# Fitting a nanobody to an exposed strand of a methyltransferase domain

An exposed β-strand poses a double problem. Its backbone needs hydrogen-bond partners, while its greasy side chains need nonpolar cover that brings no unpaired charge with it. Such a strand forms the site on this target, a methyltransferase type 11 domain-containing protein from a Thermoplasmata archaeon. All structures and binding effects described here are computed, not measured.

Target sequence, possibly a single domain of the protein: MKKKLTNVETICSDCKTGLPDNSIDMVLLYDIFHDLREPTKILEELHRALKSKGILSFSDNHLKEDEIVPQITKGGLFRLSQKGKRIYSFLKNK

Starting nanobody: QVQLVESGGGVVQTGDSLMLSCTVSGHTLSDLVVGWFRQTPRKQREFVAAILGKRGIAIYGNSVKGRFTVSRDNAKNMVYLRMNSLKPEDTAVYFCAVRKFSHMILISAGAFEYWGQGTQVTVSS

Folding the sequences together gives this model.
């Protein structure tokens, strides 16, 4: 029986304000996006926290390839930078 | 408890290569995210590279992509950072750090649970 690991205290559980704007080099989202309750809100927060050249590294085996890019790029927050075999890299838009 | 020991630091010239090692005791390496960070005076620790999960996926910070390679030997509990084409800007104390694997990782120093004491790399012009 496996537990999911969470990143419970690295950001501060009570504060989005504990993560400065434009402070993070990279975010890894691997096989979790399909389960997010509020995916648009998560993408907005990641956009705020990533540096201007920051990278969203993405993979999700539960999404089809033709679903991944539209779902991450809708709303204009991110653009596709690179497709790998299983991992997509997106760059933060302004 | 988990213990991390870095080695391989030193003084080299611009353009040289160097390999750092990190020995991780107290945990199975394939269950971890092992990251390399570096720090210069007056700056926060900068993400360099990480190797993670059972498949050994490697990821890199923008400033080192294409020049550095992270690898591991699970049987020896060793993680390596091969640094090629070194520049004076790479001068820093390099730290090995670990955390448990998860599906969403924010790459920042605060995300990592155990740290080594660091090894100095100095690149002369």
């Amino acid at each position: 029986m496996k537990k999911k690991l969470t990143n419970v205290e690295t950001i501060c559980s009570d504060c989005k304000t504990g993560l400065p704007d434009n402070s993070i080099d990279m975010v890894l989202l691997y096989d979790i996006f399909h389960d997010l309750r509020e995916p648009t809100k998560i993408l907005e927060e990641l956009h705020r926290a990533l540096k201007s050249k920051g990278i969203l590294s993405f993979s999700d085996n539960h999404l089809k390839e033709d679903e991944i890019v539209p779902q991450i790029t809708k709303g204009g927050l991110f653009r596709l930078s690179q497709k790998g075999k299983r991992i997509y890299s997106f760059l933060k838009n302004k | 408890q988990v213990q991390l020991v870095e080695s391989g630091g030193g003084v080299v010239q611009t353009g040289d290569s160097l390999m750092l090692s990190c020995t991780v005791s107290g945990h199975t390496l394939s269950d971890l995210v092992v990251g390399w960070f570096r720090q210069t005076p007056r700056k926060q620790r900068e993400f360099v590279a990480a190797i993670l999960g059972k498949r050994g996926i490697a990821i890199y910070g923008n400033s080192v992509k294409g020049r550095f390679t992270v690898s591991r030997d699970n049987a020896k509990n060793m993680v390596y950072l091969r640094m090629n084409s070194l520049k004076p800007e790479d001068t820093a104390v390099y730290f090995c750090a670990v955390r448990k694997f998860s599906h969403m990782i924010l790459i920042s120093a605060g995300a990592f649970e155990y740290w080594g004491q660091g090894t100095q790399v100095t690149v002369s012009s």

Numbering runs sequentially along each chain and follows no antibody scheme. In the starting model, the binder's CDR3 loop lies alongside the strand, with H103, I105 and I107 making backbone hydrogen bonds to target Y30, L28 and M26, respectively. Binder M104 and L106 cover one face of the strand, while L52 and I59 of CDR2 help cover the other.

Each step makes one or more swaps in the parent, meaning the best design so far, and is judged against it. The first parent is the starting nanobody.

## Step 1: L52S + R55G + I105M

These swaps leave predicted binding about the same, so the parent stays. In CDR2, serine gives up the leucine's contacts with target L28 and Y30, while glycine removes a positive charge near target R86. In CDR3, M105 keeps both the backbone bond and the side-chain contact with target L28. Lost packing and relieved repulsion may cancel, or each may matter little.

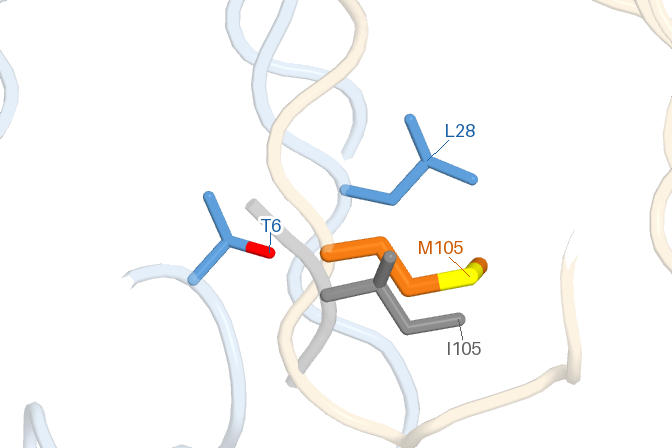
I105M near target T6 and L28, with the old side chain gray, the new one orange and the target's residues blue. Throughout, dashed lines are the polar contacts of just the one model drawn; the text counts only contacts that most of the models share.

## Step 2: I59L + L106W + G110L

Computed binding again holds level, and the swaps are dropped. Leucine at 59 covers target M26 and L28 as isoleucine did. Where binder L106 lay against target I24 and V27, tryptophan reaches I11, L19 and I24, so this nonpolar patch seems to have room for a large ring. Position 110 stays clear of the target.

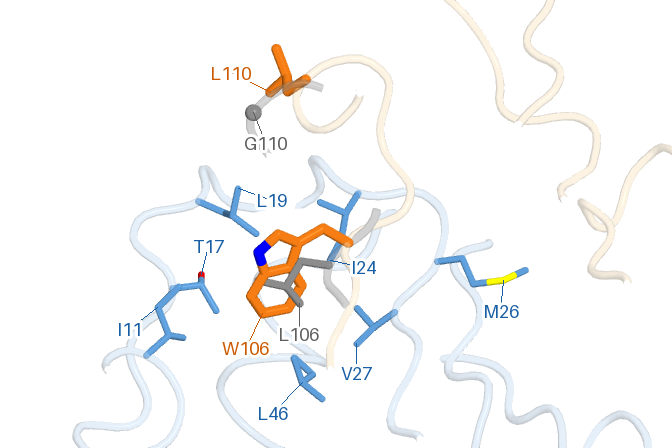
L106W and G110L with target I11, T17, L19, I24, M26, V27 and L46.

## Step 3: K100R + S102D + I107E

This combination is predicted to diminish binding and is discarded. The variant has no reliable modelled placement, so only the old contacts can guide us. Binder K100 and S102 have no lasting contacts in the parent, whereas I107 covers target M26 and L28. A carboxylate there would shed water without finding a partner, making I107E the likeliest cause.

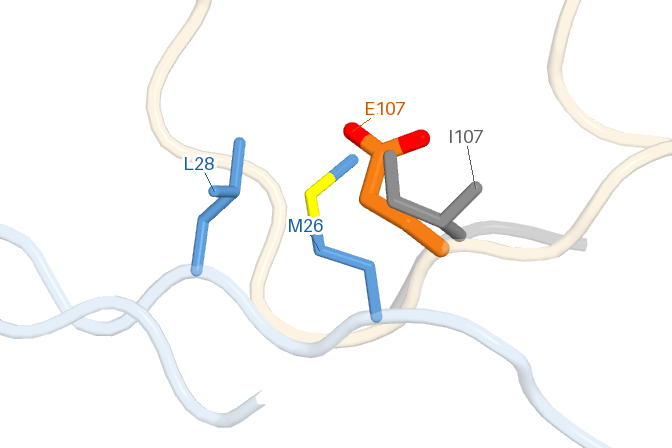
I107E beside target M26 and L28.

## Step 4: M104Y + I105V + A111L

The result is neither a better nor a poorer predicted binder, and the parent is kept. Binder M104 touches target L29, and tyrosine extends that reach to N7, I11, V27 and L46. V105 preserves the interactions with target L28, L111 newly meets target L19, and binder S108 gains a hydrogen bond to the target's S23 backbone. These added contacts do not explain the flat outcome.

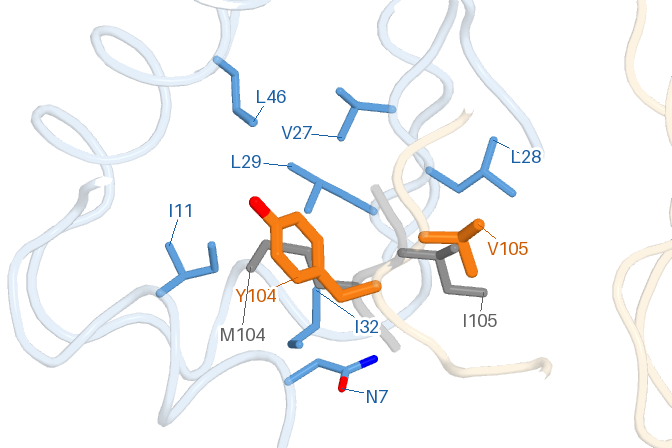
M104Y and I105V among target N7, I11, V27, L28, L29, I32 and L46.

## Step 5: L52W + I105V + L106K

Predicted binding is weaker, and nothing is carried forward. No trustworthy complex emerges. Valine at 105 was tolerated in step 4, which shifts suspicion to the other swaps. Lysine brings a charge to the greasy patch at target I24 and V27, and tryptophan at 52 may crowd target L28 and Y30.

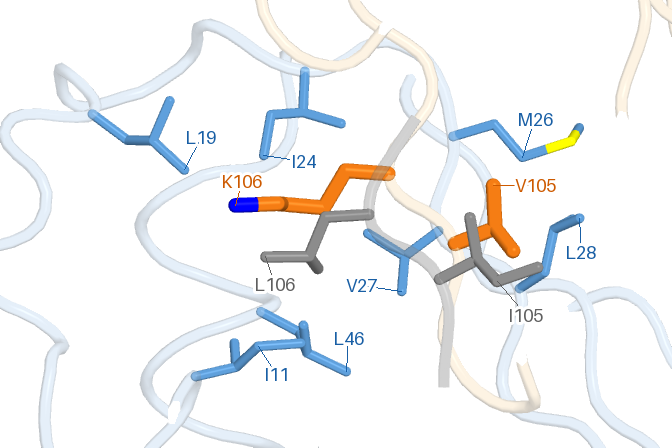
L106K and I105V with target I11, L19, I24, M26, V27, L28 and L46.

## Step 6: I59M + H103W + L106G

Computed binding goes down, so the parent remains. The variant's position on the target is uncertain. Glycine strips away the side chain covering target I24 and V27 and probably loosens CDR3. Tryptophan also adds bulk where the binder pairs with target Y30, and methionine puts a more flexible chain over target M26 and L28. Any of these could contribute.

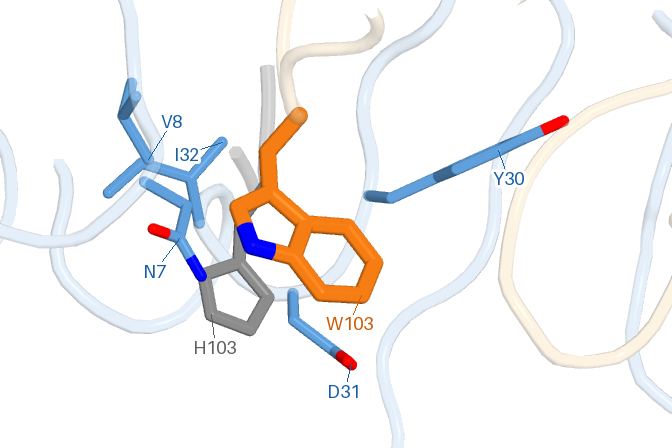
H103W near target N7, V8, Y30, D31 and I32.

## Step 7: L52G + K100V + I105M

By the score, this variant roughly ties with the parent, which is retained. Glycine at 52 loses contact with target L28 and Y30, and position 100 remains unengaged. M105 maintains its hold on target L28, and binder L106 picks up target T17. Together with step 1, this suggests that the leucine at 52 is dispensable.

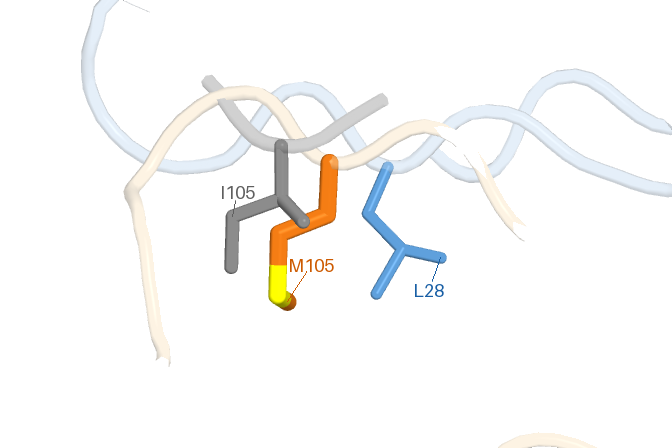
I105M next to target L28.

## Step 8: L106F + I107K + A111V

These swaps yield a poorer predicted binder and are set aside. The modelling settles on no dependable arrangement. Binder position 106 has already accommodated a ring, and 111 a nonpolar side chain, so I107K is the main suspect. As in step 3, a charge replaces the isoleucine over target M26 and L28, hinting that neither sign suits that surface.

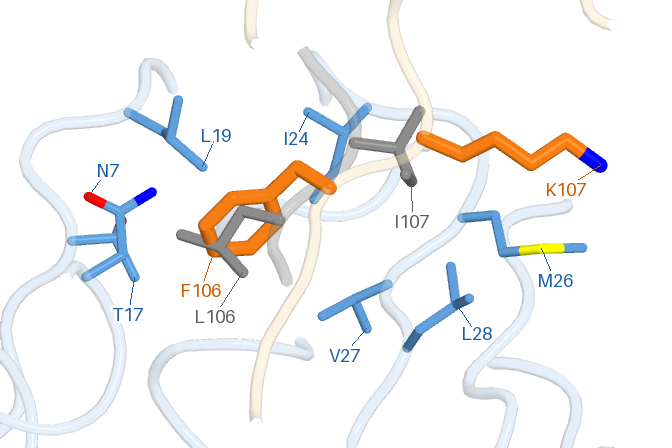
L106F and I107K with target N7, T17, L19, I24, M26, V27 and L28.

## Step 9: G110N

This lone swap makes no appreciable difference to predicted binding and is not kept. Neither glycine nor asparagine at this CDR3 position engages the target, although binder M104 gains a contact with target V27. With the leucine of step 2, this marks 110 as a seemingly permissive position.

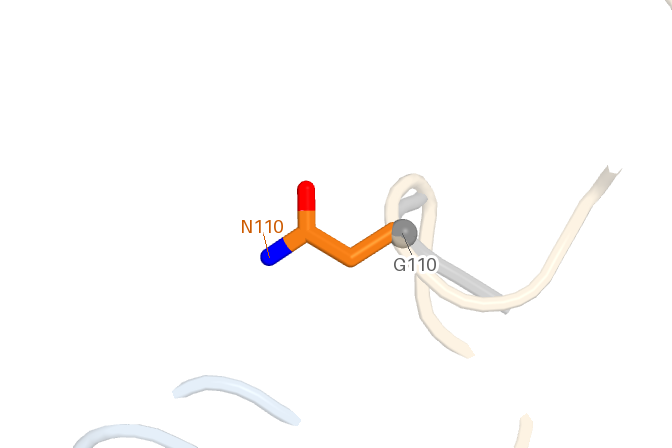
G110N, with the old binder laid onto the new pose and no target residue close enough to be drawn.

## Step 10: R55F + R99Y + L106Y

The variant is inferior by the score, and the parent stands. Its binding geometry is unresolved. Phenylalanine removes the charge near target R86, and Y99 replaces an arginine with no persistent target contact. Tyrosine at 106 brings a hydroxyl toward target I24 and V27, which might be costly to bury. Since tryptophan was accepted there, size alone is an unlikely explanation.

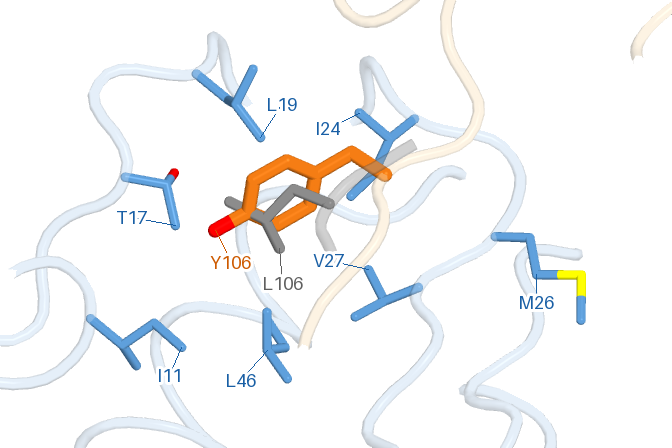
L106Y among target I11, T17, L19, I24, M26, V27 and L46.

## Step 11: I59Y + H103Y + I105H

Together these swaps are predicted to diminish binding, and they are rejected. No convincing complex is found. In the parent, binder I59 and I105 both lie against target L28, and H103 pairs with target Y30. Rings with polar groups may fit this greasy face less well than aliphatic chains, but their separate effects are unknown.

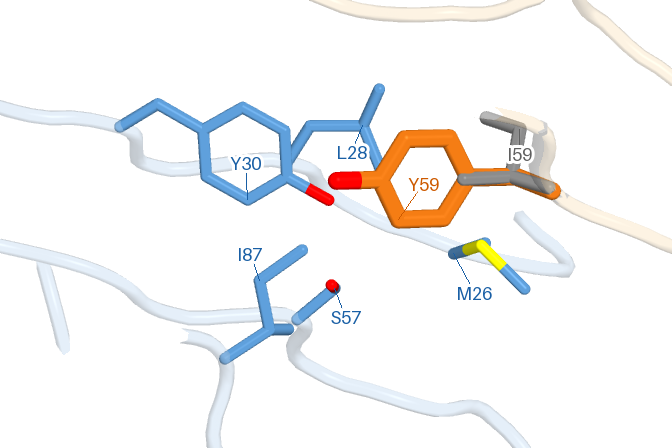
I59Y with target M26, L28, Y30, S57 and I87, the variant laid onto the earlier design's pose.

## Step 12: M104I + A111Q + E113D

Predicted binding is far stronger, and this variant becomes the parent. Isoleucine at 104 keeps the contact with target L29 and adds I11. Q111 only grazes target L19, and position 113 has no stable contact before or after. A β-branched side chain favors an extended backbone, so I104 may steady CDR3 against the strand. Still, the contact changes are modest for so large a gain, and no swap is isolated.

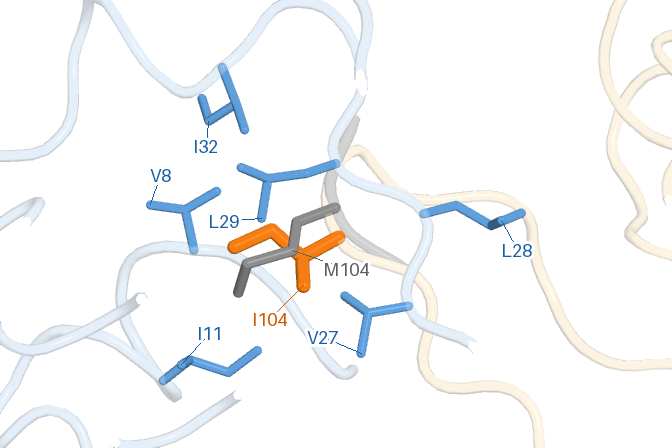
M104I among target V8, I11, V27, L28, L29 and I32.

## Step 13: I59E + I105P + S108T

Computed binding goes down sharply, so the step 12 design remains the parent. Binder E59 keeps target M26 and hydrogen-bonds to target S57, but lets go of L28. P105 retains its backbone bond and contact with target L28, while T108 trades contact with target I24 for a bond to the S23 backbone.

Elsewhere, binder L106 gains target T17, but binder L52 and H103 lose, respectively, their contact and backbone bond with target Y30. A charge on the greasy face and a proline, which lacks a backbone NH, could both disturb the pairing.

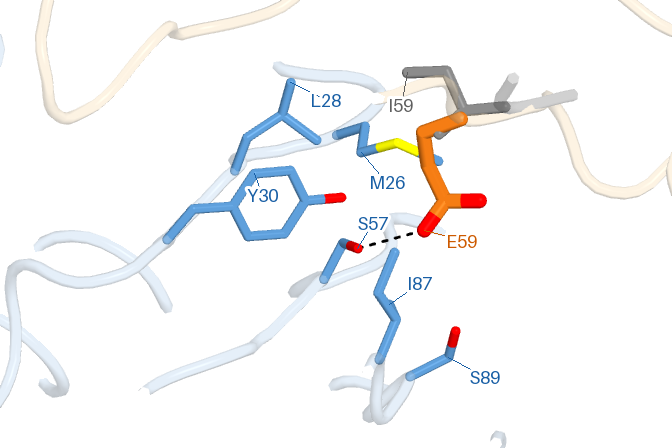
I59E with target M26, L28, Y30, S57, I87 and S89.

## Step 14: H103R

This single swap is predicted to boost binding and is carried forward. The histidine hydrogen-bonds to the backbone of target Y30 and touches I32. Arginine gives up those bonds, keeps I32 and forms a salt bridge with target D35, while binder L52 loses contact with target Y30. The gain belongs to this swap, probably because arginine's long stem can lie on a nonpolar residue while its charged tip reaches an acid.

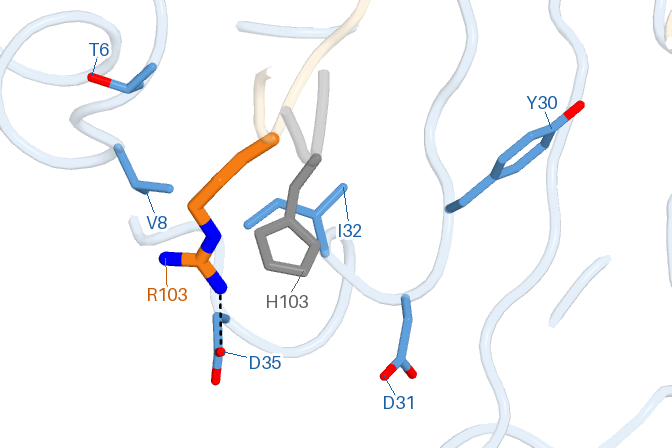
H103R near target T6, V8, Y30, D31, I32 and D35.

## Step 15: L52V + K54R + K100R

Predicted binding is essentially unchanged, and the step 14 design stays. Valine at 52 meets target L28 just as leucine does. The lysine-to-arginine swaps in CDR2 and CDR3 conserve charge at positions that engage the target neither before nor after, consistent with the level result.

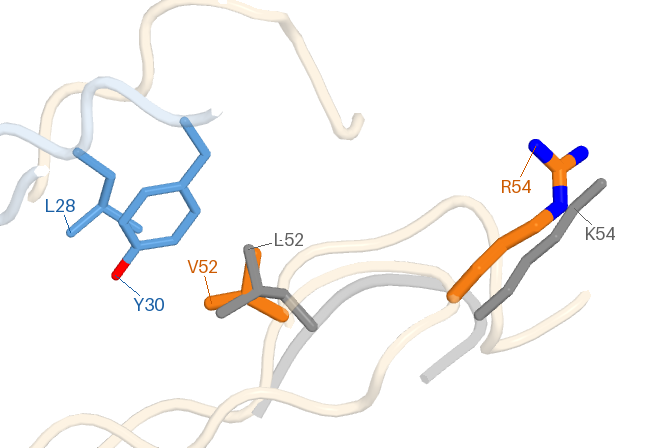
L52V and K54R with target L28 and Y30.

## Step 16: S102T + I104T + L106Q

This is a much poorer predicted binder and is discarded. It cannot be placed on the target with any certainty. In the parent, binder S102 only brushes target T6, but I104 covers target L29 and I32, and L106 covers V27. Making both of those side chains polar probably undermines the nonpolar packing. Threonine is β-branched too, so branching at 104 does not by itself protect the design.

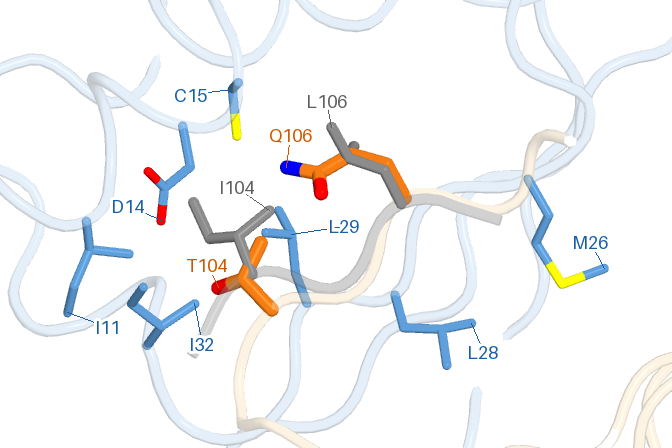
I104T and L106Q with target I11, D14, C15, M26, L28, L29 and I32.

## Step 17: L52V + K100R + F101V

The variant is superior by the score and becomes the parent. V52 keeps target L28, R100 just reaches target K4, and position 101 has no lasting contact with either side chain. Binder I107 gains target L28, while I104 loses target I32. Step 15 shared L52V and K100R without a gain, which points toward F101V, though that step also carried K54R. The contacts offer no clear explanation, and an effect on loop shape is only a possibility.

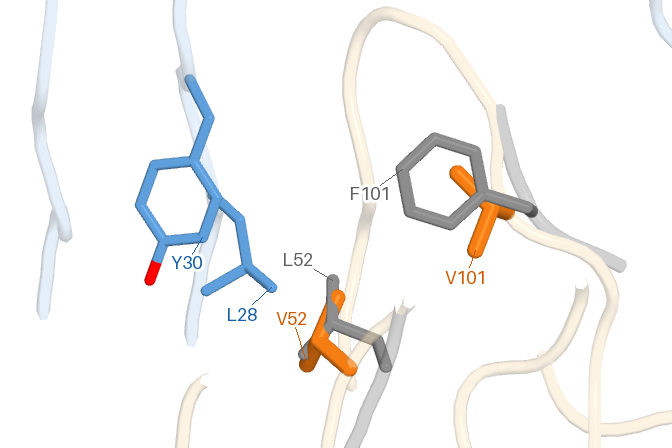
L52V and F101V with target L28 and Y30.

## What this target wants from a binder

The best design overall carries L52V, K100R, F101V, H103R, M104I, A111Q and E113D. Its predicted binding is far stronger than that of the starting nanobody, and its interface is modelled with confidence.

Final sequence: QVQLVESGGGVVQTGDSLMLSCTVSGHTLSDLVVGWFRQTPRKQREFVAAIVGKRGIAIYGNSVKGRFTVSRDNAKNMVYLRMNSLKPEDTAVYFCAVRRVSRIILISAGQFDYWGQGTQVTVSS

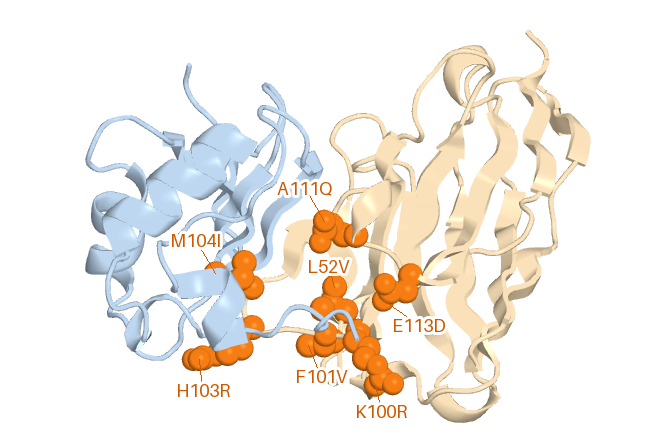
The whole final complex, with the target pale blue, the binder pale orange and the side chains that differ from the start as orange spheres.

The predictions favor an extended CDR3, with binder I105 and I107 bonded to the backbone of target D25, M26 and L28. Nonpolar side chains suit both faces of the strand. Binder I104 and L106 cover target L29 and V27, while I59, I105 and I107 cover the face bearing target M26 and L28. Binder I57 adds contacts with target Y30 and I87, and valine suffices at 52.

Charge is favored at the rim, where it has a partner. Binder R103, paired with target D35, is the one gain traced to a single swap. In the final model, binder D113 also pairs with target K4, and framework K65 hydrogen-bonds to target Q82.

The predictions argue against charges at binder 59, 106 and 107, polar side chains at both 104 and 106, glycine at 106 and proline at 105, although all these warnings come from combined swaps. Extra bulk and additional contacts do not reliably raise computed binding. The favored design keeps its core aliphatic and its backbone paired, with complementary charges at the edges.